# Mutating a minibinder against a Klebsiella pneumoniae transporter substrate-binding protein

The target is a transporter substrate-binding protein from Klebsiella pneumoniae.

Target sequence: MQTIDIGILLSTEGTYSHLANSTLLGARHALEEINADPAYPFQLRARHINPAGELAAYSEAVSTFIAHGIRHIFGTITSASRKEIIPDLEQHNLLLWYGCPYEGFESCEQVVYLGGCPNQTLLPLLRLALDMFGNRSWLIGSNYVWGWESNRIAREVVEGSGGTVVGEKYLHLRNSNVTELIEAILSTEVDFVLNNLVGETSYAFLRALDEACLRDRRTLAVPTSRDRVLNVSY

Starting binder: MDEERLERLERRFFRRFSRLIRRFRGDDEDELLRASQRLLDESTDEILEEDEDEDEIIPNVGYFFDFALAIYLLARRIRRRLR

The two are predicted to dock like this:
Amino acid sequence: MQTIDIGILLSTEGTYSHLANSTLLGARHALEEINADPAYPFQLRARHINPAGELAAYSEAVSTFIAHGIRHIFGTITSASRKEIIPDLEQHNLLLWYGCPYEGFESCEQVVYLGGCPNQTLLPLLRLALDMFGNRSWLIGSNYVWGWESNRIAREVVEGSGGTVVGEKYLHLRNSNVTELIEAILSTEVDFVLNNLVGETSYAFLRALDEACLRDRRTLAVPTSRDRVLNVSY
Amino acid sequence: MDEERLERLERRFFRRFSRLIRRFRGDDEDELLRASQRLLDESTDEILEEDEDEDEIIPNVGYFFDFALAIYLLARRIRRRLR
Repeated sequence: MQTIDIGILLSTEGTYSHLANSTLLGARHALEEINADPAYPFQLRARHINPAGELAAYSEAVSTFIAHGIRHIFGTITSASRKEIIPDLEQHNLLLWYGCPYEGFESCEQVVYLGGCPNQTLLPLLRLALDMFGNRSWLIGSNYVWGWESNRIAREVVEGSGGTVVGEKYLHLRNSNVTELIEAILSTEVDFVLNNLVGETSYAFLRALDEACLRDRRTLAVPTSRDRVLNVSY
Repeated sequence: MDEERLERLERRFFRRFSRLIRRFRGDDEDELLRASQRLLDESTDEILEEDEDEDEIIPNVGYFFDFALAIYLLARRIRRRLR
């Protein structure tokens, strides 16, 4: 019975620690089920390294994985951490299994991109807003996976361009009470709003925004265009 | 965040996902990936229909699911090469 070592490269401290912990739990469940299943005539054994949010520690972790004969790495979360290790992946012919959505414009044979790339409209729309309106943004969305993932990518793009995410808030799916959200946005200096709200919540937001005359502050509100958000305003 | 509720939800998703993986006969990884994403979307919708208070923990479930899928894809690649 062969044992195959795999690496898990996730920061369990900092902003994404709760997501990393859920990711580790998913890995544990999959490993337990695979290792108990006779259809898999091998065992998988995972080694986790926590870089604690330090970019250089990601490269050090890859070196440690190489020293232990590990050729398959599962991780990371941020685009910066993914890009930090690509040279080592290429140099040593390792595979990175990247589960999160990514921002696009990257093609590395050593990265298995399991998450989606936000559709072609999110990134061009965001770039257009940064060019036309300014660098200060609000990110809003419905409180579900695709709302959070879209806004994570948006934050990385805005901050990577030297801009600022002034605020970020989520409303429960189907919650049409947008008053506090409008007040939060109006209390800040913002150039545009990225709107990942869906359904009735999005309609309520857009109507309340129009009534509050946010157009004078050059605010742009847009929904995502993916299949699960069908015809919110279209 | 209620860790016990999160774990129950994650196990519920994992059971659905495991059934999909075991029943999937093809070797087309892109097709499996698309089927898995549809399962996640459908399961998320069902859970929110049943209990709208679960929405704040749905992102954790998504990340749980993505890594489980990644590990299964590797395991299937290894098994395929051994046959």

Every structure and binding outcome here is a computed prediction, with no experimental measurement behind it.

## Round 1: E52Y and F64R

Binder E52 sits in a loop without a stable target contact, while F64, on helix 3, lies against target S22, L25, G26 and H29. The E52Y/F64R variant is predicted to keep about the same affinity, so the starting design remains the incumbent.

R64 keeps most of that packing and hydrogen-bonds to target S22, and Y52 grazes target H172. Gains near target R174 may offset contacts lost by binder helix 1.

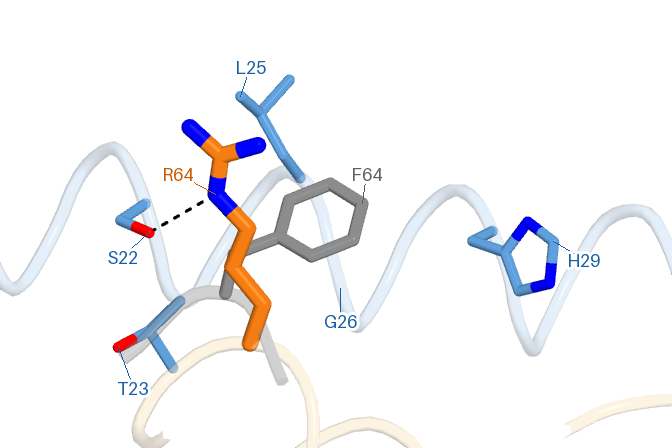
F64R beside target S22, L25, G26 and H29, with the old side chain gray, the new one orange and target residues blue. Dashes in these pictures mark polar contacts in a single prediction; the description keeps to bonds found in a majority of the models.

## Round 2: L82M

Binder L82, at the end of helix 3, rests on target F42. The binder with L82M is predicted to match the incumbent, which stays. Methionine meets the same ring, suggesting that either hydrophobic side chain serves.

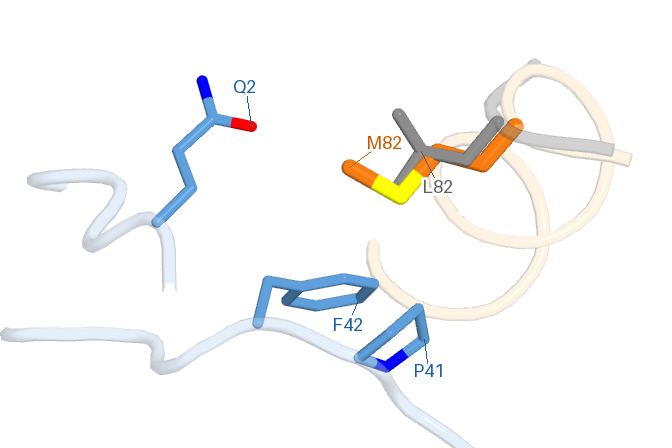
L82M with target Q2, P41 and F42.

## Round 3: D55P and F64A

On binder helix 3, D55 has no lasting contact and F64 covers the target helix from S22 to H29. The computed effect of D55P/F64A on binding is about neutral, and neither is kept.

P55 only brushes target H172, and A64 scarcely reaches the helix, while binder E10 and F14 pick up target L25 and G26. The ring at 64 looks dispensable, perhaps because its neighbours compensate.

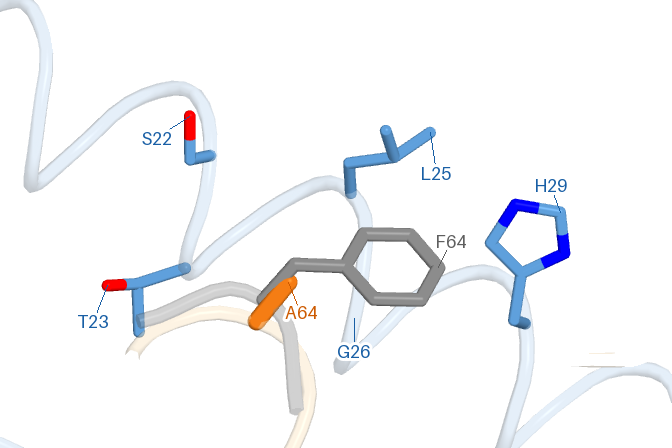
F64A with target S22, T23, L25, G26 and H29.

## Round 4: I21V, G62V and Y72R

Binder I21, on helix 1, grazes target Y40. On helix 3, G62 has no stable contact, while Y72 packs against target A30 and I34 and hydrogen-bonds to E33. The predicted affinity with I21V/G62V/Y72R trails that of the incumbent.

R72 forms a salt bridge with target E33 but gives up the packing, and neither valine holds a contact. An ion pair may be a poor trade for hydrophobic burial, though the valines could share the blame.

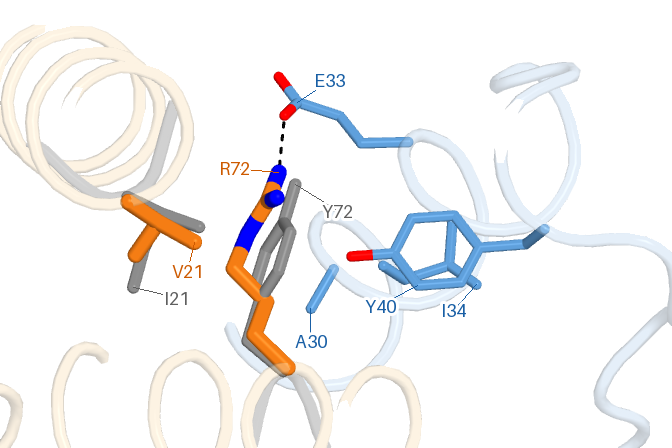
Y72R and I21V with target A30, E33, I34 and Y40.

## Round 5: R77F

Binder R77, on helix 3, lies against target W97. Modelled engagement of the target wanes with R77F, so arginine stays.

F77 touches target H72 as well as W97, but binder A70 loses its hold on W97. A rigid ring may fit here less comfortably than flexible arginine, whose charge can also interact favorably with tryptophan.

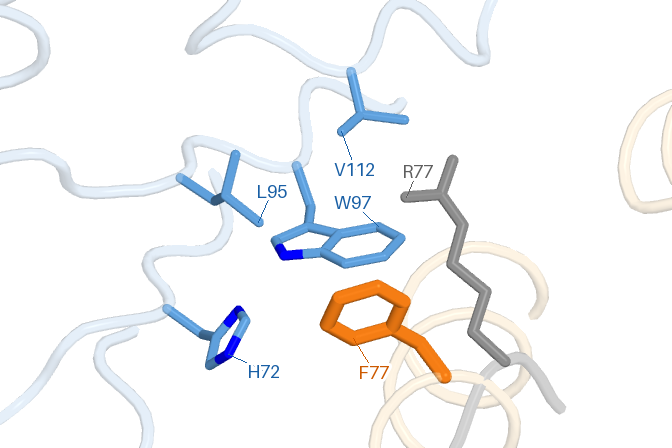
R77F with target H72, L95, W97 and V112.

## Round 6: D53T, P59E and F67Y

Binder loop residue D53 has no stable contact. On helix 3, P59 skims target L19, and F67 sits among target L10, T23, F74 and G75. With D53T/P59E/F67Y in place, the binder is predicted to outperform the incumbent, and all three carry forward.

The pose shifts: E59 packs against target L19 and binder M1 against target H18, while T53 has no steady partner. Y67 keeps much of the old packing and hydrogen-bonds to the backbone of target G75, T76 and G99. A hydroxyl satisfying that backbone is an appealing explanation, but it is not tested alone.

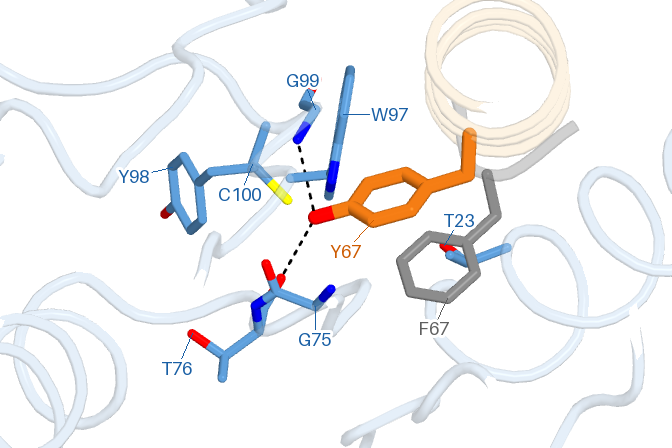
F67Y with target T23, G75, T76, Y98 and G99.

## Round 7: T44I

Binder T44, on helix 2, makes no persistent target contact. The T44I variant gains predicted affinity and becomes the incumbent.

I44 makes none either, so contacts do not explain the gain. Isoleucine might stabilize the binder's own fold.

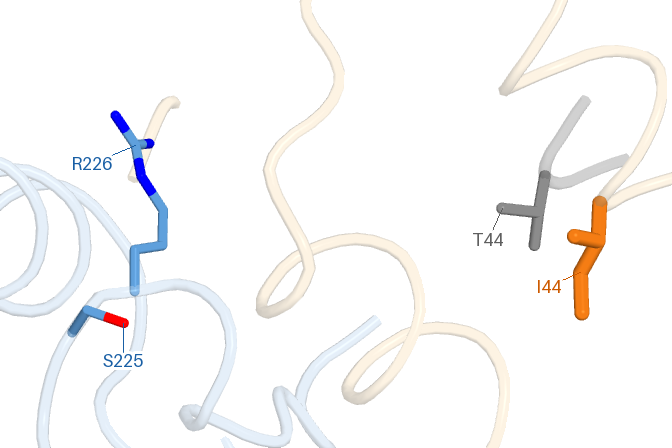
T44I with target S225 and R226.

## Round 8: F14M and N60Q

Binder F14, on helix 1, covers target H29, A30 and E33. N60, on helix 3, hydrogen-bonds to target S22 and the L19 backbone. The binder with F14M/N60Q is predicted to underperform the incumbent.

M14 retains only target H29, and Q60 touches S22 without either hydrogen bond. Binder M1, E10 and R22 also lose interactions. The missing ring, the longer amide or both could be responsible.

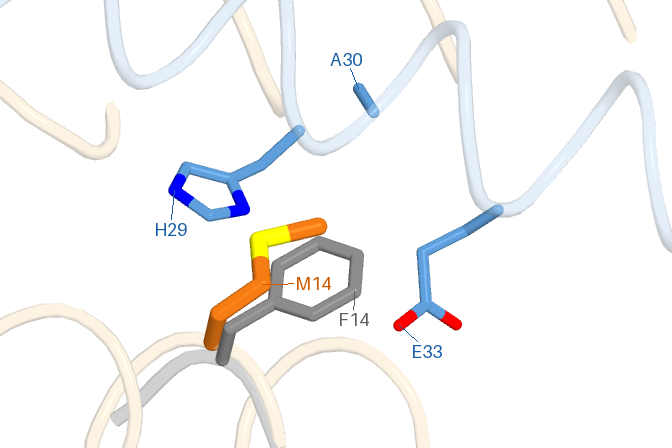
F14M with target H29, A30 and E33, the old binder overlaid on the new pose.

## Round 9: D66N and I71V

On binder helix 3, D66 touches target G99, and I71 nestles among target A27, A30, L31 and F74. D66N/I71V leaves computed engagement comparable to the incumbent's, and neither is adopted.

V71 reaches the same residues, and N66 adds a hydrogen bond to the target G99 backbone. Both conservative swaps seem tolerated, although opposing effects could cancel.

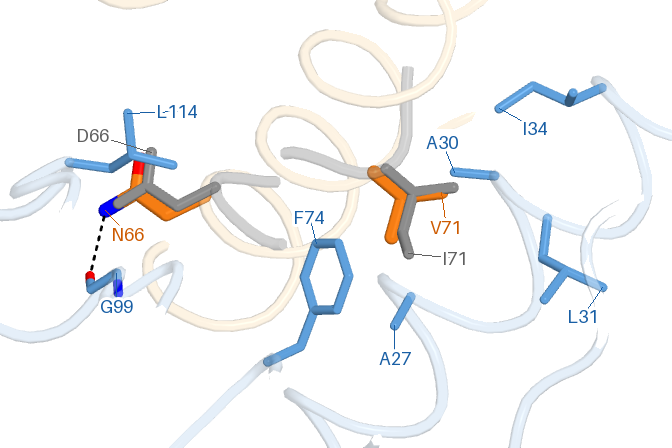
I71V and D66N with target A27, A30, L31, F74 and G99.

## Round 10: E3L, R79T and L82M

Binder E3, on helix 1, grazes target H18, while R79 and L82, on helix 3, rest on target Y40 and F42 respectively. The affinity expected from E3L/R79T/L82M roughly equals that of the incumbent, which stays.

L3 packs against target H18 and M82 against P41 and F42, whereas T79 only skims that target loop. These peripheral positions appear forgiving of such swaps.

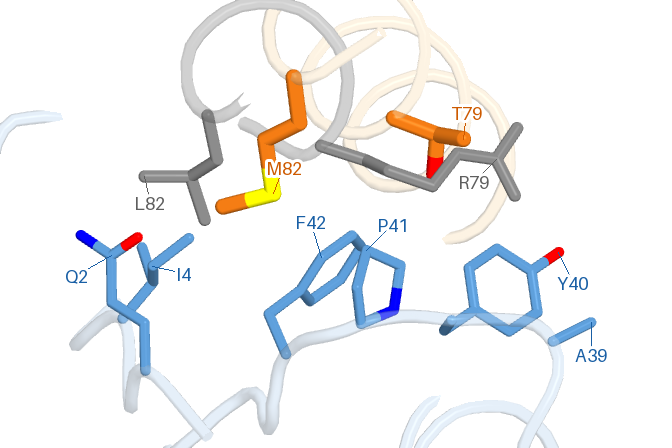
L82M and R79T with target Y40, P41 and F42.

## Round 11: D55A, L74N and L82D

On binder helix 3, D55 has no stable contact, L74 sits against target H72, F74 and W97, and L82 meets target F42. Predicted engagement by the D55A/L74N/L82D variant falls sharply.

No reliable pose emerges, so there are no new contacts to read. Putting polar side chains against two aromatic patches is a likely cause, since burying them sacrifices their hydration.

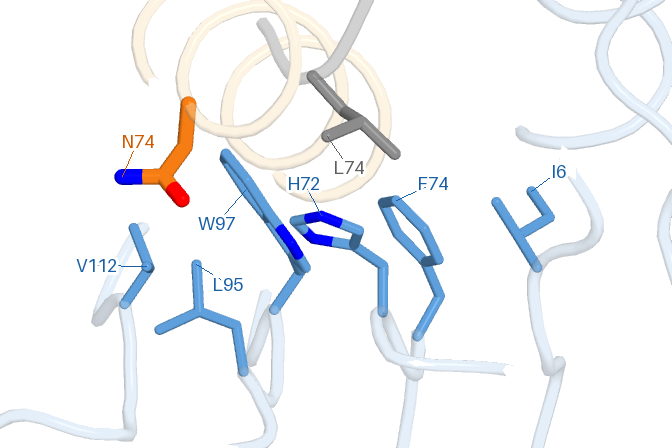
L74N with target H72, F74 and W97, the variant overlaid on the earlier design's pose.

## Round 12: N60D and R76V

On binder helix 3, N60 hydrogen-bonds to target S22 and the L19 backbone, and R76 brushes target Y40. With N60D/R76V in place, the binder is predicted to underperform the incumbent.

V76 still brushes target Y40, but D60 loses both bonds, and binder M1 and S18 lose contacts too. Aspartate lacks asparagine's side-chain hydrogen-bond donor. With round 8, this hints that both length and chemistry matter at 60, though neither round isolates it.

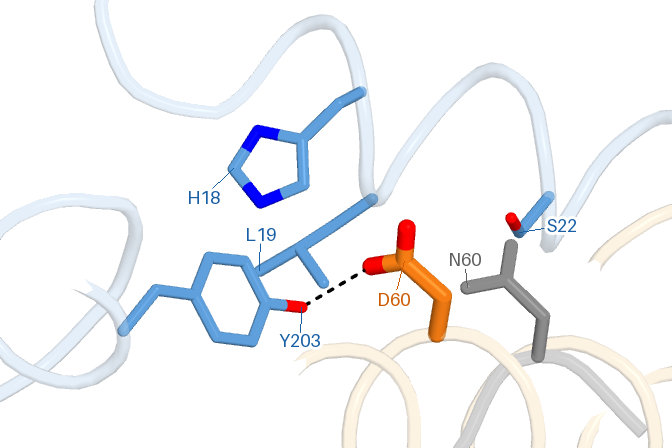
N60D with target H18, L19, S22 and Y203.

## Round 13: Y72F and L74F

On binder helix 3, Y72 lies against target A30 and I34, and L74 against target H72, F74 and W97. The Y72F/L74F variant gains predicted affinity and takes over as incumbent.

Binder F74 keeps leucine's partners and also reaches target I4, I6 and L44, plausibly filling a hydrophobic pocket more completely. Binder F72 packs against target A30, E33 and I34. The tyrosine had already lost its bond to E33, so its hydroxyl may have been expendable. Binder A70 and L73 let go of target W97, and the two mutations' contributions cannot be separated.

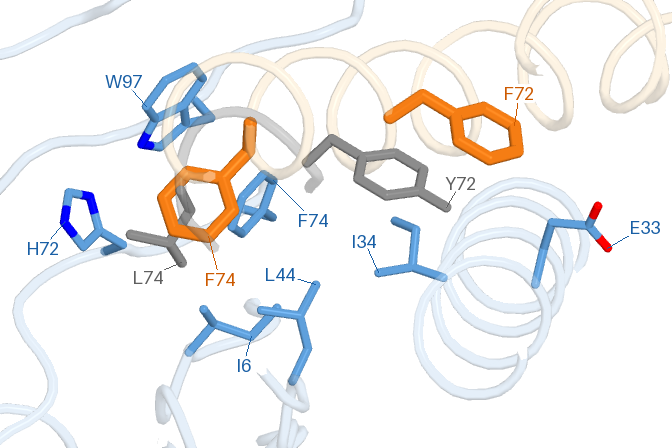
L74F and Y72F with target I6, E33, I34, L44, H72, F74 and W97.

## Round 14: Y63F

Binder Y63, on helix 3, contacts target L19, T23 and C100. The binder with Y63F is predicted to match the incumbent, so tyrosine stays.

F63 keeps target L19 and C100 and trades T23 for I77 and Y234. The hydroxyl appears unnecessary here.

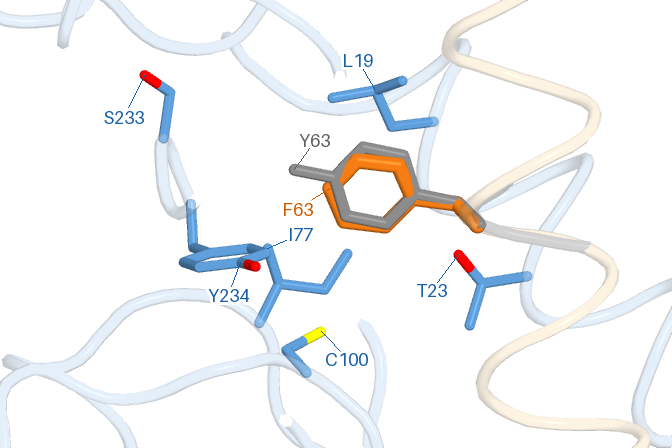
Y63F with target L19, T23, I77, C100 and Y234, the old binder overlaid on the new pose.

## Round 15: D45G, F64I and A75R

Binder D45, on helix 2, has no stable contact. On helix 3, F64 covers target S22, L25, G26 and H29, and A75 tucks against target I34, Y40 and F42. D45G/F64I/A75R greatly reduces computed engagement relative to the incumbent.

The variant cannot be placed with confidence. Since position 64 has tolerated other changes, suspicion falls on forcing a large, charged arginine into alanine's hydrophobic niche. Glycine could also weaken helix 2.

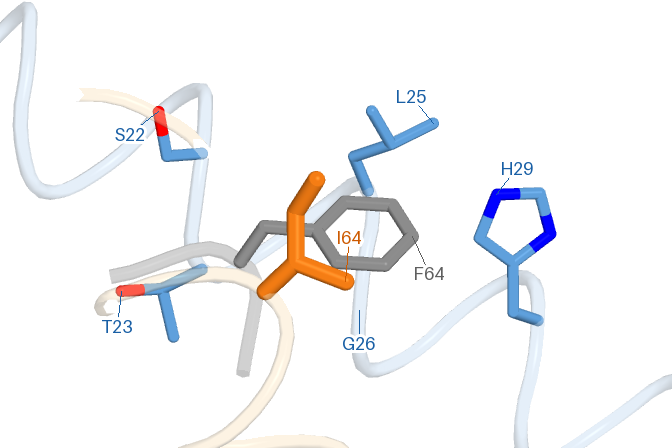
F64I with target S22, T23, L25, G26 and H29.

## Round 16: L6Y, Y67N and L69W

Binder L6, on helix 1, grazes target S22. On helix 3, L69 has no lasting contact, while Y67 packs into its pocket and bonds to the backbone of target G75, T76 and G99. The predicted affinity with L6Y/Y67N/L69W trails the incumbent's by a wide margin.

N67 touches only target T23 and A27, without those bonds. Y6 meets target L25, and W69 skims target L114. Asparagine is probably too short to replace tyrosine, although the two bulky additions may also hurt.

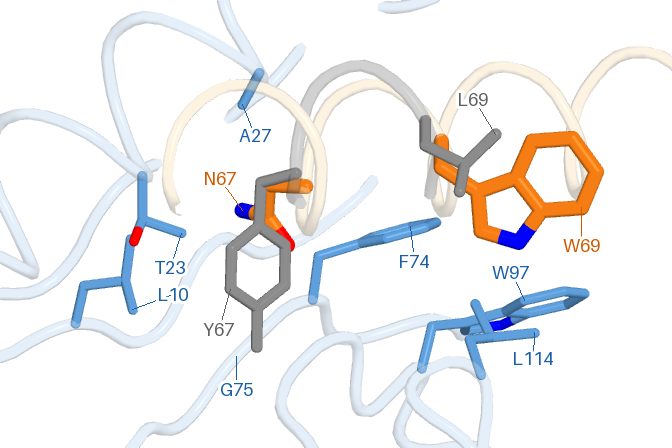
Y67N and L69W with target T23, A27, F74, G75 and L114.

## Round 17: E10G, T53N and D66I

Binder E10, on helix 1, hydrogen-bonds to target S22, and the backbone of loop residue T53 now bonds to target R174. D66, on helix 3, touches target G99 and C100. Modelled engagement by the E10G/T53N/D66I variant drops steeply.

Both hydrogen bonds vanish, and I66 retains only target G99. Lost polar anchors, a helix-loosening glycine and a branched hydrophobe beside the target's loop backbone could each contribute.

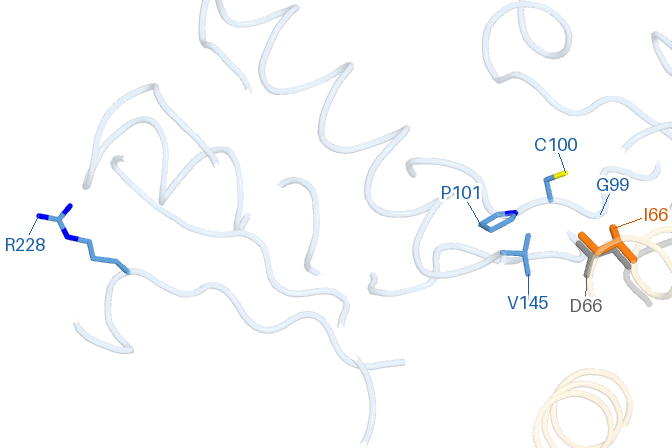
D66I with target G99, C100, P101, V145 and R228.

## The final design and what this target wants

The best design is the incumbent from round 13, carrying T44I, D53T, P59E, F67Y, Y72F and L74F. It is predicted to bind far better than the start, with a confidently modelled interface.

Final binder: MDEERLERLERRFFRRFSRLIRRFRGDDEDELLRASQRLLDESIDEILEEDETEDEIIENVGYFFDYALAIFLFARRIRRRLR

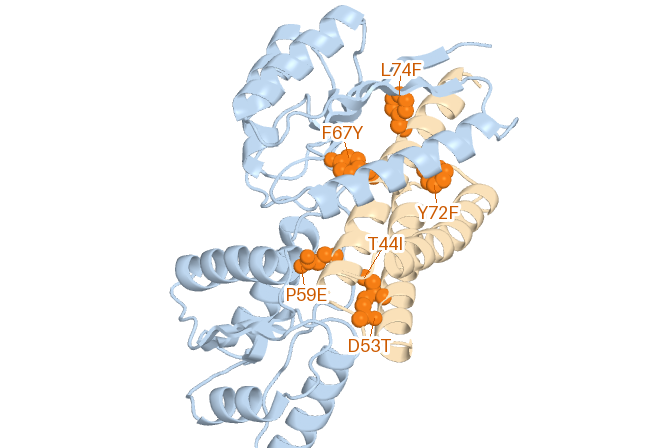
The whole final complex, with the target pale blue, the binder pale orange and side chains that differ from the start as orange spheres.

The predictions favor an interface carried by binder helix 3. They favor tyrosine at 67, reaching the backbone of target G75, T76 and G99, and phenylalanine at 74, filling the pocket around target I6, F74 and W97. Around these, they support an aliphatic residue at 71, an aromatic at 72, small alanine at 75 and arginine over phenylalanine at 77. Binder N60 and E10 look worth keeping for their bonds to target S22, as does binder F14 for its packing. Isoleucine is favored at binder position 44 despite having no steady target contact.

Binder position 64 appears permissive, 63 takes tyrosine or phenylalanine, 66 aspartate or asparagine, and 82 leucine or methionine. The predictions disfavor designs with polar residues at 74 and 82, arginine at 72 or 75, a short side chain at 67, or new glycines in helices. Most of those warnings come from combined mutations, so the blame on any one position remains an inference.